Designing a minibinder against an ATP-binding protein

The surface covered by the binder was a mostly helical face of an ATP-binding protein from the Rhizobium/Agrobacterium group, possibly a single domain of the full protein. It took in a long helix rich in glutamate, a shorter and largely nonpolar helix, and some nearby segments, including the start of the chain.

The target sequence was: MRHDLTVVFGVSGVGKTTVCAKLAKLHHEFRHITASQLISQPALSVGRSMDETQAAQAEIVERVCHLRESEPRRIILDGHCVIRLASGLYQLPSEFIVALAPTMLILIEAEPETIWKRRVKRDELAKARTVDEIGLELSMTRDTCFAYHHNLSIPLRVFKSDQSDLAEELFACLT

The 69-residue helical minibinder began as: MSEAERAQERVRRWARRYADLRRRGYARFSLESFHGLFLALVRREHPGDPEAAERLGREFLRAAEERER

Backbone model:
């Protein structure tokens, strides 16, 4: 079987990294990678320019493609398709997704207030964004994932972060 | 591995990836778009030498076109 690539999207604070890590811990056929960990130059902790974002995304593509040539495990890549730039929210163009060539897309969602509460507990209050701003991020992320699904013919599954045994639901989806 | 060897390996990997995607029928994806992604990466690696980045971009285009034949 060729090496699969599943890309897991969700806004910051939705819990996608935790769920992907749990999946890979329970089912050793998977390797979990967080997209930001593949970028060799440290990103600013707040918004990047368009050029910096394009270069970072191209580096992710390069690193994932290189890894797929030798990695025997199935790769779970968690990341973002809507990125906060200094100029505002940026939808990642489909050419980045085509270049990654994932075999499956997963979208993890939660209520905006649930995400806000998680961000407040994780970060300083000033960095959490408002519930309305989070709602916009969720809406754009959903629209972007469905556009990838429809335009690129890549399977898409949507899950809520508060489902019981979410890691096992993801496993069942991928087997 | 030298810097030149790493750069040539990158050109080959990206050209191979492009050709594989074309073969699998990702026809909406243009060589121009993939070239832009490649340039964004190599420009960051060569900040004081734009001619090196442009040379690598041309090498990528050449390699990608040859693999489509």
């Amino acid at each position: 079987m060729r090496h699969d690539l599943t890309v897991v999207f969700g806004v910051s604070g939705v819990g996608k990294t935790t769920v992907c890590a749990k999946l890979a811990k329970l089912h050793h056929e998977f390797r979990h990678i967080t997209a930001s960990q593949l970028i060799s130059q440290p990103a600013l902790s707040v918004g990047r320019s368009m050029d910096e974002t394009q270069a970072a995304q191209a580096e992710i593509v390069e690193r994932v493609c290189h890894l797929r040539e030798s990695e025997p495990r199935r790769i779970i890549l968690d990341g973002h398709c809507v990125i906060r730039l200094a100029s505002g929210l940026y939808q990642l163009p489909s050419e980045f997704i085509v270049a990654l060539a994932p075999t499956m897309l997963i979208l993890i969602e939660a209520e905006p207030e649930t995400i806000w509460k998680r961000r407040v507990k994780r970060d300083e209050l000033a960095k959490a964004r408002t519930v309305d701003e989070i709602g916009l991020e969720l809406s754009m992320t959903r629209d972007t994932c469905f556009a990838y699904h429809h335009n690129l013919s890549i399977p898409l599954r949507v899950f809520k972060s508060d489902q019981s045994d979410l890691a096992e639901e993801l496993f069942a989806c991928l087997t | 591995m030298s810097e030149a060897e790493r750069a040539q390996e990158r050109v080959r990997r990206w050209a191979r990836r492009y050709a594989d995607l074309r073969r699998r029928g990702y026809a909406r994806f243009s060589l121009e778009s993939f070239h832009g992604l490649f340039l964004a990466l190599v420009r960051r690696e060569h900040p004081g030498d734009p001619e090196a980045a442009e040379r690598l971009g041309r090498e990528f285009l050449r390699a990608a076109e040859e693999r489509e034949r």

All structures and outcomes came from computation, and none was measured in an experiment. Each round mutated the parent sequence, meaning the best design so far, and was judged against it.

Round 1 tried Leu21→Trp in the binder's first helix. The starting design could not be placed reliably on the target, so the leucine had no known partners. Predicted affinity decreased. The variant could not be placed either, leaving no contacts to explain the change, and the mutation was dropped.

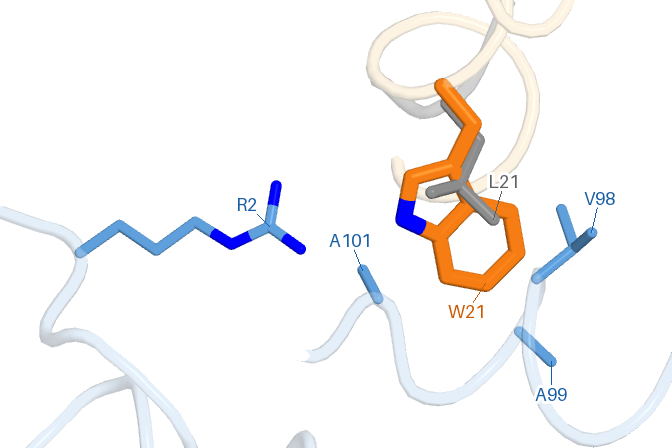
Leu21→Trp with target Arg2, Val98, Ala99 and Ala101, showing the old side chain in gray, the new one in orange and target residues in blue. Each close-up shows one of several predicted models, with close polar atoms joined by dashes; the discussion ignores those that don't recur across predictions.

Round 2 made Ala40→Thr in the second helix, where the alanine likewise had no defined contacts. This variant was expected to be a weaker binder. Threonine is larger and less suited to helices than alanine, but with the binding mode still unresolved, the cause remained open.

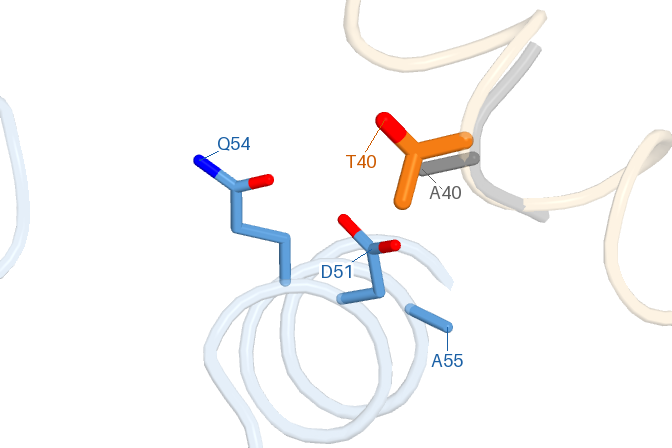
Ala40→Thr with target Asp51, Gln54 and Ala55.

Round 3 introduced Leu37→Asp, also in the second helix and also at a position without known partners. Predicted affinity fell, and no dependable pose emerged. Trading a nonpolar side chain for a short, charged one may have removed useful hydrophobic surface. The starting design remained the parent sequence.

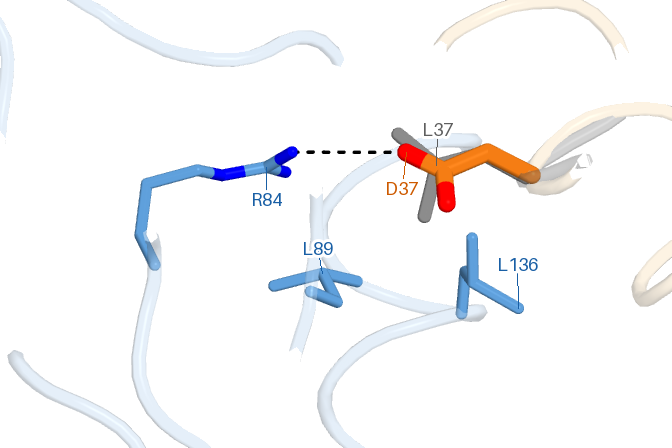
Leu37→Asp with target Arg84, Leu89 and Leu136, with the old binder superimposed on the new pose.

Round 4 combined Arg13→Glu and Leu21→Ile in the first helix, neither of which had assignable contacts beforehand. The result was expected to be a stronger binder and became the parent sequence. It had a credible pose, with Ile21 against the target's Val98, a natural nonpolar pairing. Glu13 lay near the target's Glu62, where like charges should repel. Because the mutations arrived together, neither could be given the credit.

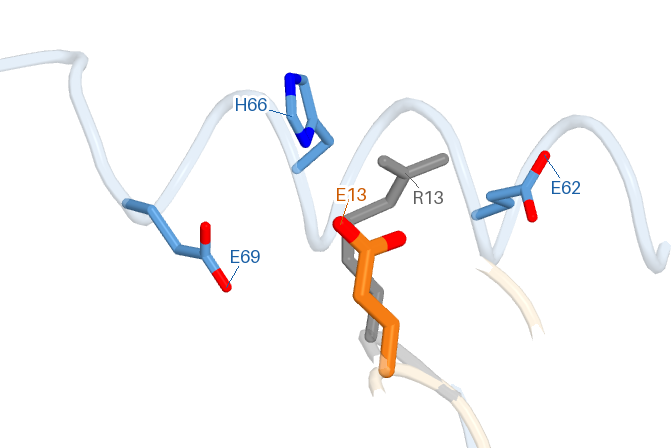
Arg13→Glu with target Glu62, His66 and Glu69.

In round 5 the mutation was Ala40→Ile, at a residue that now rested against the target's Gln54. Predicted affinity decreased sharply, and the model lost its well-defined pose. The likely reading was that the binder's second helix approached the target too closely here to admit a branched side chain.

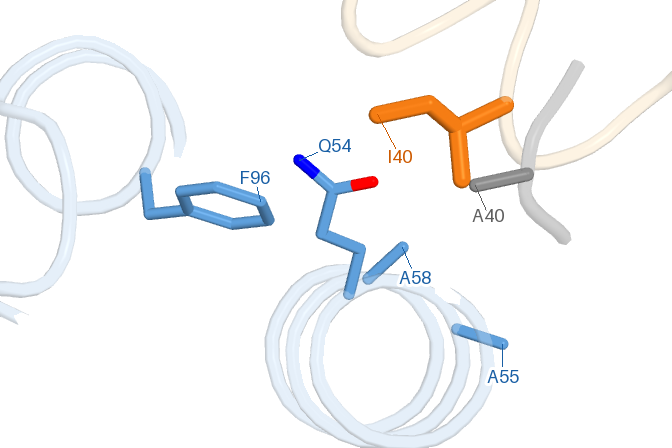
Ala40→Ile with target Gln54, Ala55, Ala58 and Phe96.

Round 6 tested Ser33→Ala in the second helix. The serine had made no consistent contact with the target. Predicted affinity increased, and the mutation was carried forward. Ala33 lay against the target's Glu95. Alanine stabilizes helices better than serine and has no hydroxyl to strip of water, so it probably made a cheaper close fit.

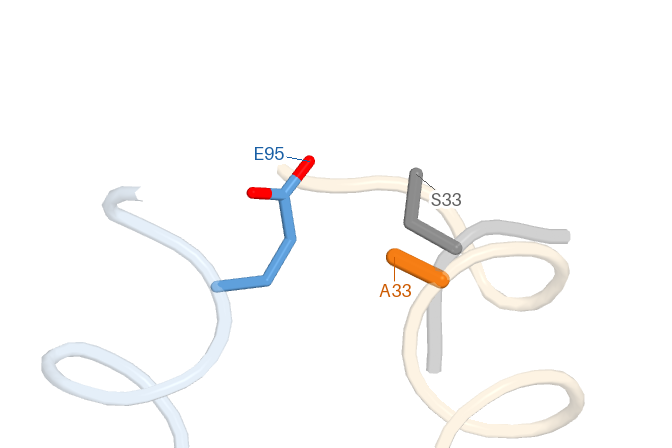
Ser33→Ala with target Glu95.

Round 7 paired Ile21→Leu with Leu41→Asn. Ile21 had touched the target's Val98 and Ala99, while Leu41, in the second helix, had leaned on its Glu59 and Glu62. The variant was expected to be a much weaker binder and had no trustworthy placement. Asparagine was the more drastic chemical change, but this round could not separate the two effects.

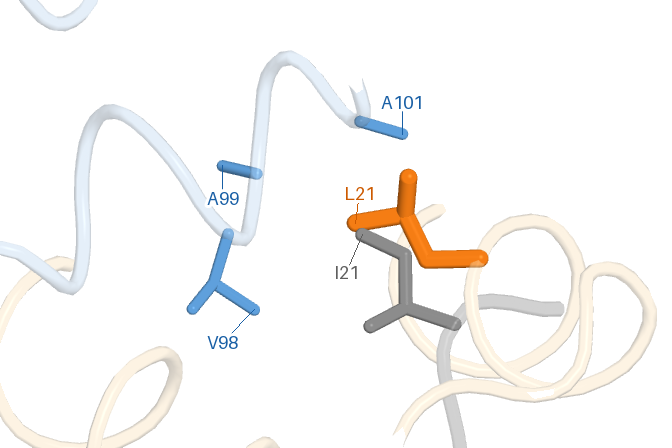
Ile21→Leu with target Val98, Ala99 and Ala101.

Round 8 changed one residue, Leu41→Gln, at that same contact with the target's Glu59 and Glu62. Predicted affinity dropped steeply, and the pose again became uncertain. A polar amide might seem a good neighbor for glutamates, but their side chains also have nonpolar stems. Leucine probably covered those stems, which would explain why both variants with an amide here fared badly.

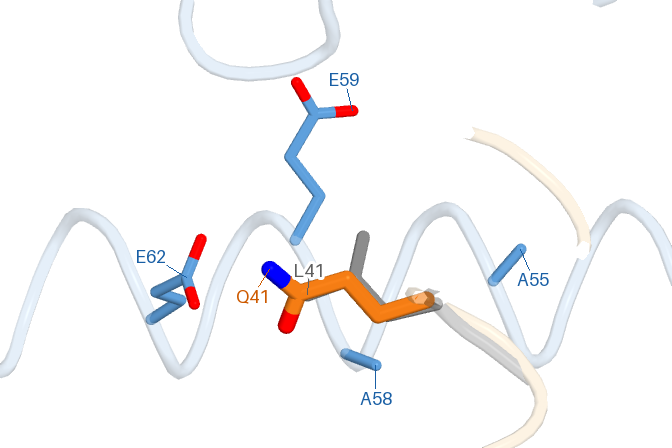
Leu41→Gln with target Ala55, Ala58, Glu59 and Glu62, with the variant superimposed on the earlier design's pose.

Round 9 brought together Phe29→Met, in the loop after the first helix, and Leu37→Glu. Phe29 had contacted the target's Val98, and Leu37 its Phe96. A large decrease in predicted affinity followed, with no reliable docking. Placing a charge beside the target's aromatic ring was a plausible cause, though the loss of the binder's own ring could also have contributed.

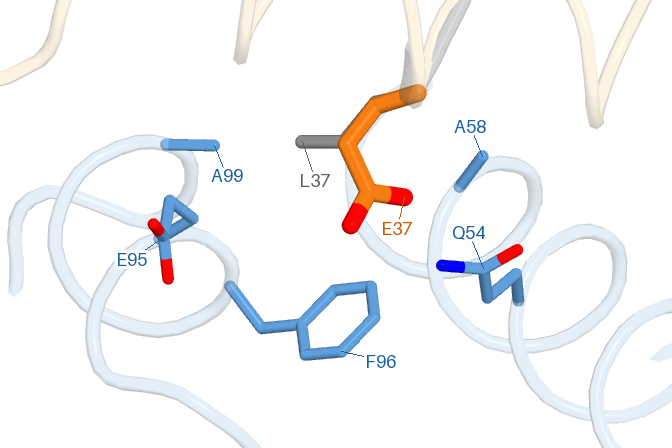
Leu37→Glu with target Gln54, Ala58, Glu95, Phe96 and Ala99, with the variant superimposed on the earlier design's pose.

Round 10 tried Tyr26→Phe and Ala33→Arg. The loop residue Tyr26 had lain against the target's Ala101, and Ala33 against its Glu95. This design was expected to be a far weaker binder, and its position on the target was unresolved. Arginine could in principle pair with Glu95 but may have been too large for the space. The missing tyrosine hydroxyl could not be ruled out as a cause.

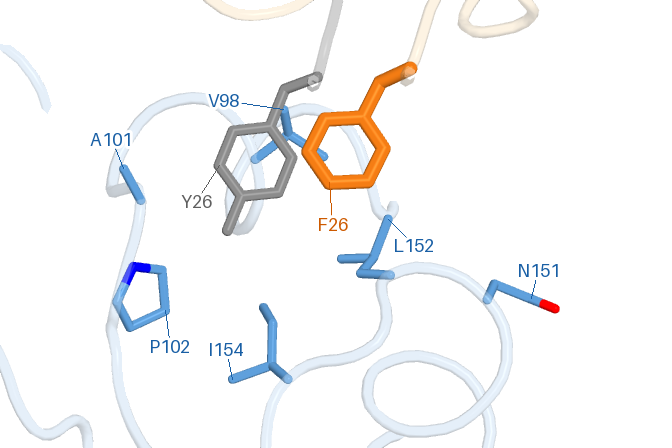
Tyr26→Phe with target Val98, Ala101, Pro102, Asn151, Leu152 and Ile154.

Round 11 made Arg17→Trp in the first helix, where the arginine had touched the target's Cys65. Predicted affinity increased greatly, and this design became the parent sequence. Trp17 spread across the target's Met1, Glu62, Cys65, His66 and Glu69 and formed a hydrogen bond to Glu69. Its broad ring probably covered this patch better than a flexible arginine could, while still offering a hydrogen bond donor.

The surrounding contacts adjusted too. The binder's Arg6 gained a salt bridge to the target's Glu62, Glu13 gained a hydrogen bond to His66, and Arg24 no longer sat near the similarly charged Arg2. On the other side of the ledger, the binder's Asp20 came near the target's acidic Glu69, Arg10 lost its packing against Glu62, and Ile21 left Ala99.

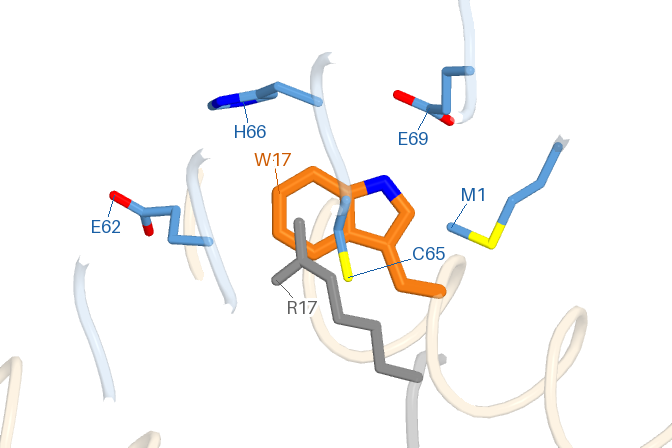
Arg17→Trp with target Met1, Glu62, Cys65, His66 and Glu69.

Round 12 applied Ala40→Ile to the new parent sequence, in which the alanine still touched the target's Gln54. The variant was expected to be a much weaker binder. Ile40 reached the target's Gln54, Ala55 and Ala58, but the binder shifted. Its Arg6 lost the salt bridge to Glu62 and its Trp14 lost contact with Val61, although Glu13 did move away from Glu62. The extra bulk seemed to buy local contacts at the expense of the overall fit.

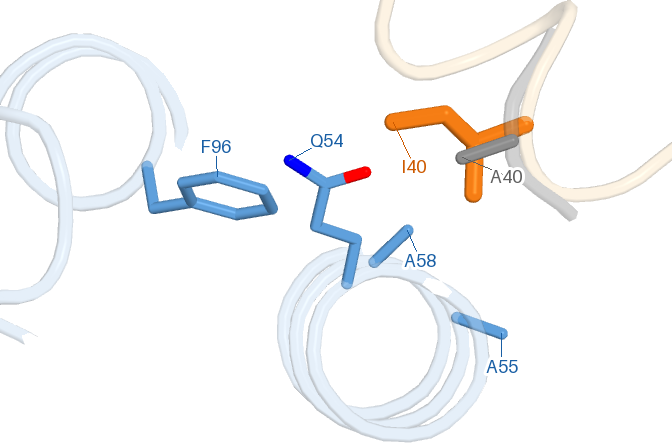
Ala40→Ile with target Gln54, Ala55, Ala58 and Phe96.

Round 13 combined Ala40→Ile, at the Gln54 contact, with Arg62→Glu in the binder's third helix, where the arginine had no regular partner on the target. Predicted affinity decreased, though less severely than with Ile40 alone. Ile40 again met the target's Gln54, Ala55 and Ala58. The binder's Ile21 gained contact with Ala101 and its Leu41 with Ala58, but the Arg6 salt bridge and the Trp14–Val61 and Phe29–Ala99 contacts were lost. The binder's new Glu62 stayed clear of the target, so no direct contact explained the milder loss.

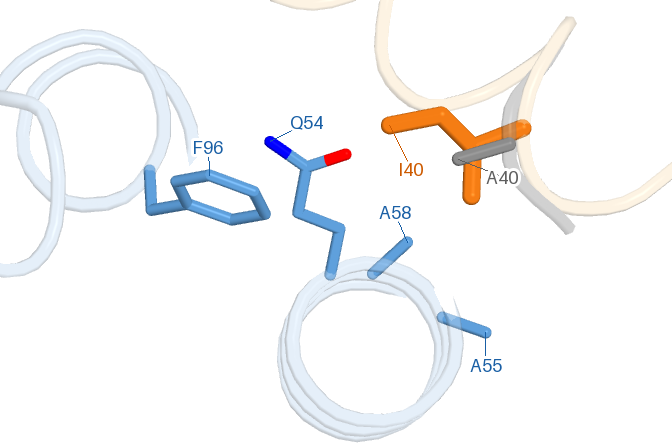
Ala40→Ile, made together with Arg62→Glu, with target Gln54, Ala55, Ala58 and Phe96.

Round 14 tested Leu37→Asn by itself. In this parent sequence the leucine nestled among the target's Ala58, Val61, Phe96 and Ala99. Predicted affinity decreased greatly, and the binder no longer docked convincingly. This nonpolar cluster offered an amide little to hydrogen bond with, so the result suggested that Leu37 was a hydrophobic anchor. The earlier variants with aspartate or glutamate here fitted that reading.

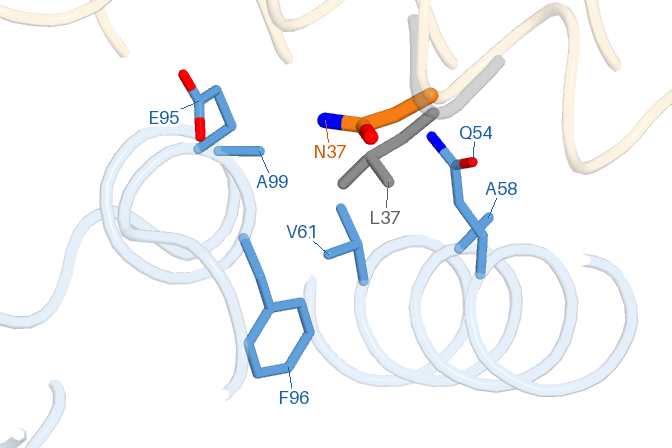
Leu37→Asn with target Gln54, Ala58, Val61, Glu95, Phe96 and Ala99, with the variant superimposed on the earlier design's pose.

Round 15 made Arg22→Ala in the first helix, at a residue with no persistent target contact. The variant was expected to be a weaker binder. Ala22 did not engage the target either. Elsewhere, the binder's Trp17, Arg28 and Phe29 lost touch with the target's Met1, Leu152 and Ala99, respectively, while Ile21 gained Ala101. The effect was apparently indirect, perhaps through the shape of the neighboring loop.

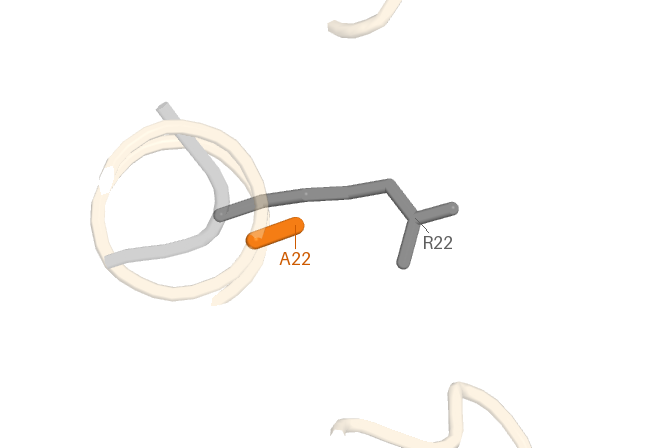
Arg22→Ala, with no target residue near enough to be drawn.

Round 16 joined Leu37→Asn to Ala63→Arg in the third helix. Leu37 had sat among the target's Ala58, Val61, Phe96 and Ala99, whereas Ala63 had no lasting contact. There was a large fall in predicted affinity, and the pose was indeterminate. Asn37 alone had done much the same, so the arginine evidently failed to compensate.

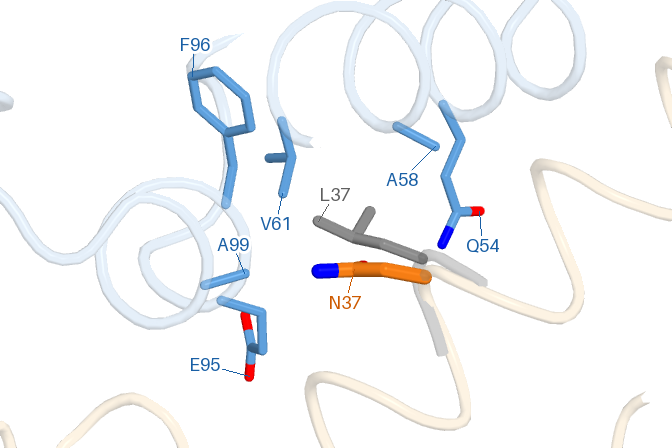
Leu37→Asn, made together with Ala63→Arg, with target Gln54, Ala58, Val61, Glu95, Phe96 and Ala99, superimposed on the earlier design's pose.

Round 17 tried Ser30→Thr in the loop, where the serine only grazed the target's Val98. Predicted affinity was essentially unchanged, and the parent sequence was retained. Thr30 made fuller contact with Val98, the binder's Ile21 reached Ala101, and its Arg24 formed a hydrogen bond to the backbone of His3. However, Phe29 lost Val98, Arg28 lost Leu152, and an unfavorable pairing of Asp20 with the target's Glu69 gave way to one of Arg24 with its Arg68. Gains and losses appeared to cancel.

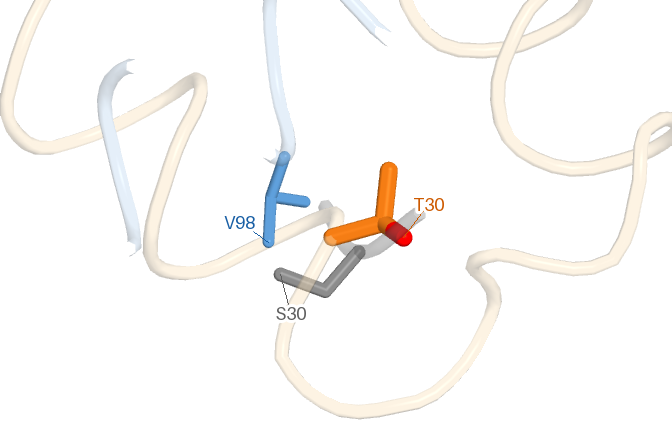
Ser30→Thr with target Val98.

The best design overall was the one from round 11, carrying Arg13→Glu, Leu21→Ile, Ser33→Ala and Arg17→Trp. It had a confidently modelled interface and was expected to be a much stronger binder than the starting design.

Its sequence was: MSEAERAQERVREWARWYADIRRRGYARFSLEAFHGLFLALVRREHPGDPEAAERLGREFLRAAEERER

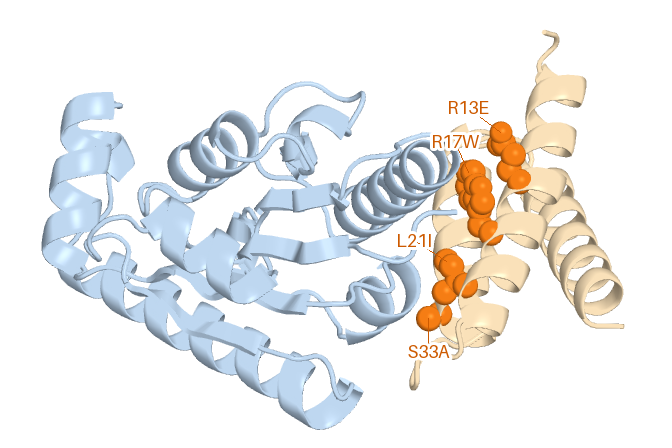
The final complex, with the target in pale blue, the binder in pale orange and the side chains that differ from the start as orange spheres.

The predictions favored a hydrophobic center, with the binder's Leu37 among the target's Ala58, Val61, Phe96 and Ala99, and Leu41 across the stems of Glu59 and Glu62. They also favored a large aromatic hydrogen bond donor at binder position 17, where tryptophan covered the patch around the target's Cys65. Small side chains suited the close approaches, with Ala33 against the target's Glu95 and Val98, and Ala40 against Gln54.

Other modelled contacts were not tested singly. The binder's Trp14, Phe29 and Phe34 extended the nonpolar cover over the target's Val61, Val98 and Ala99, and Ile21 ended up against Met1. Arginines answered the acidic helix, with the binder's Arg6 and Arg10 bridging to Glu62, Arg16 to Glu69 and Arg44 to Glu59. Charge matching was not the whole story, since the binder's Glu13 and Asp20 remained near target glutamates.

The changes to avoid, according to the predictions, were polar replacements for Leu37 or Leu41, branched side chains at position 40, and the trimming of Arg22 to alanine, even though that residue had no steady partner on the target.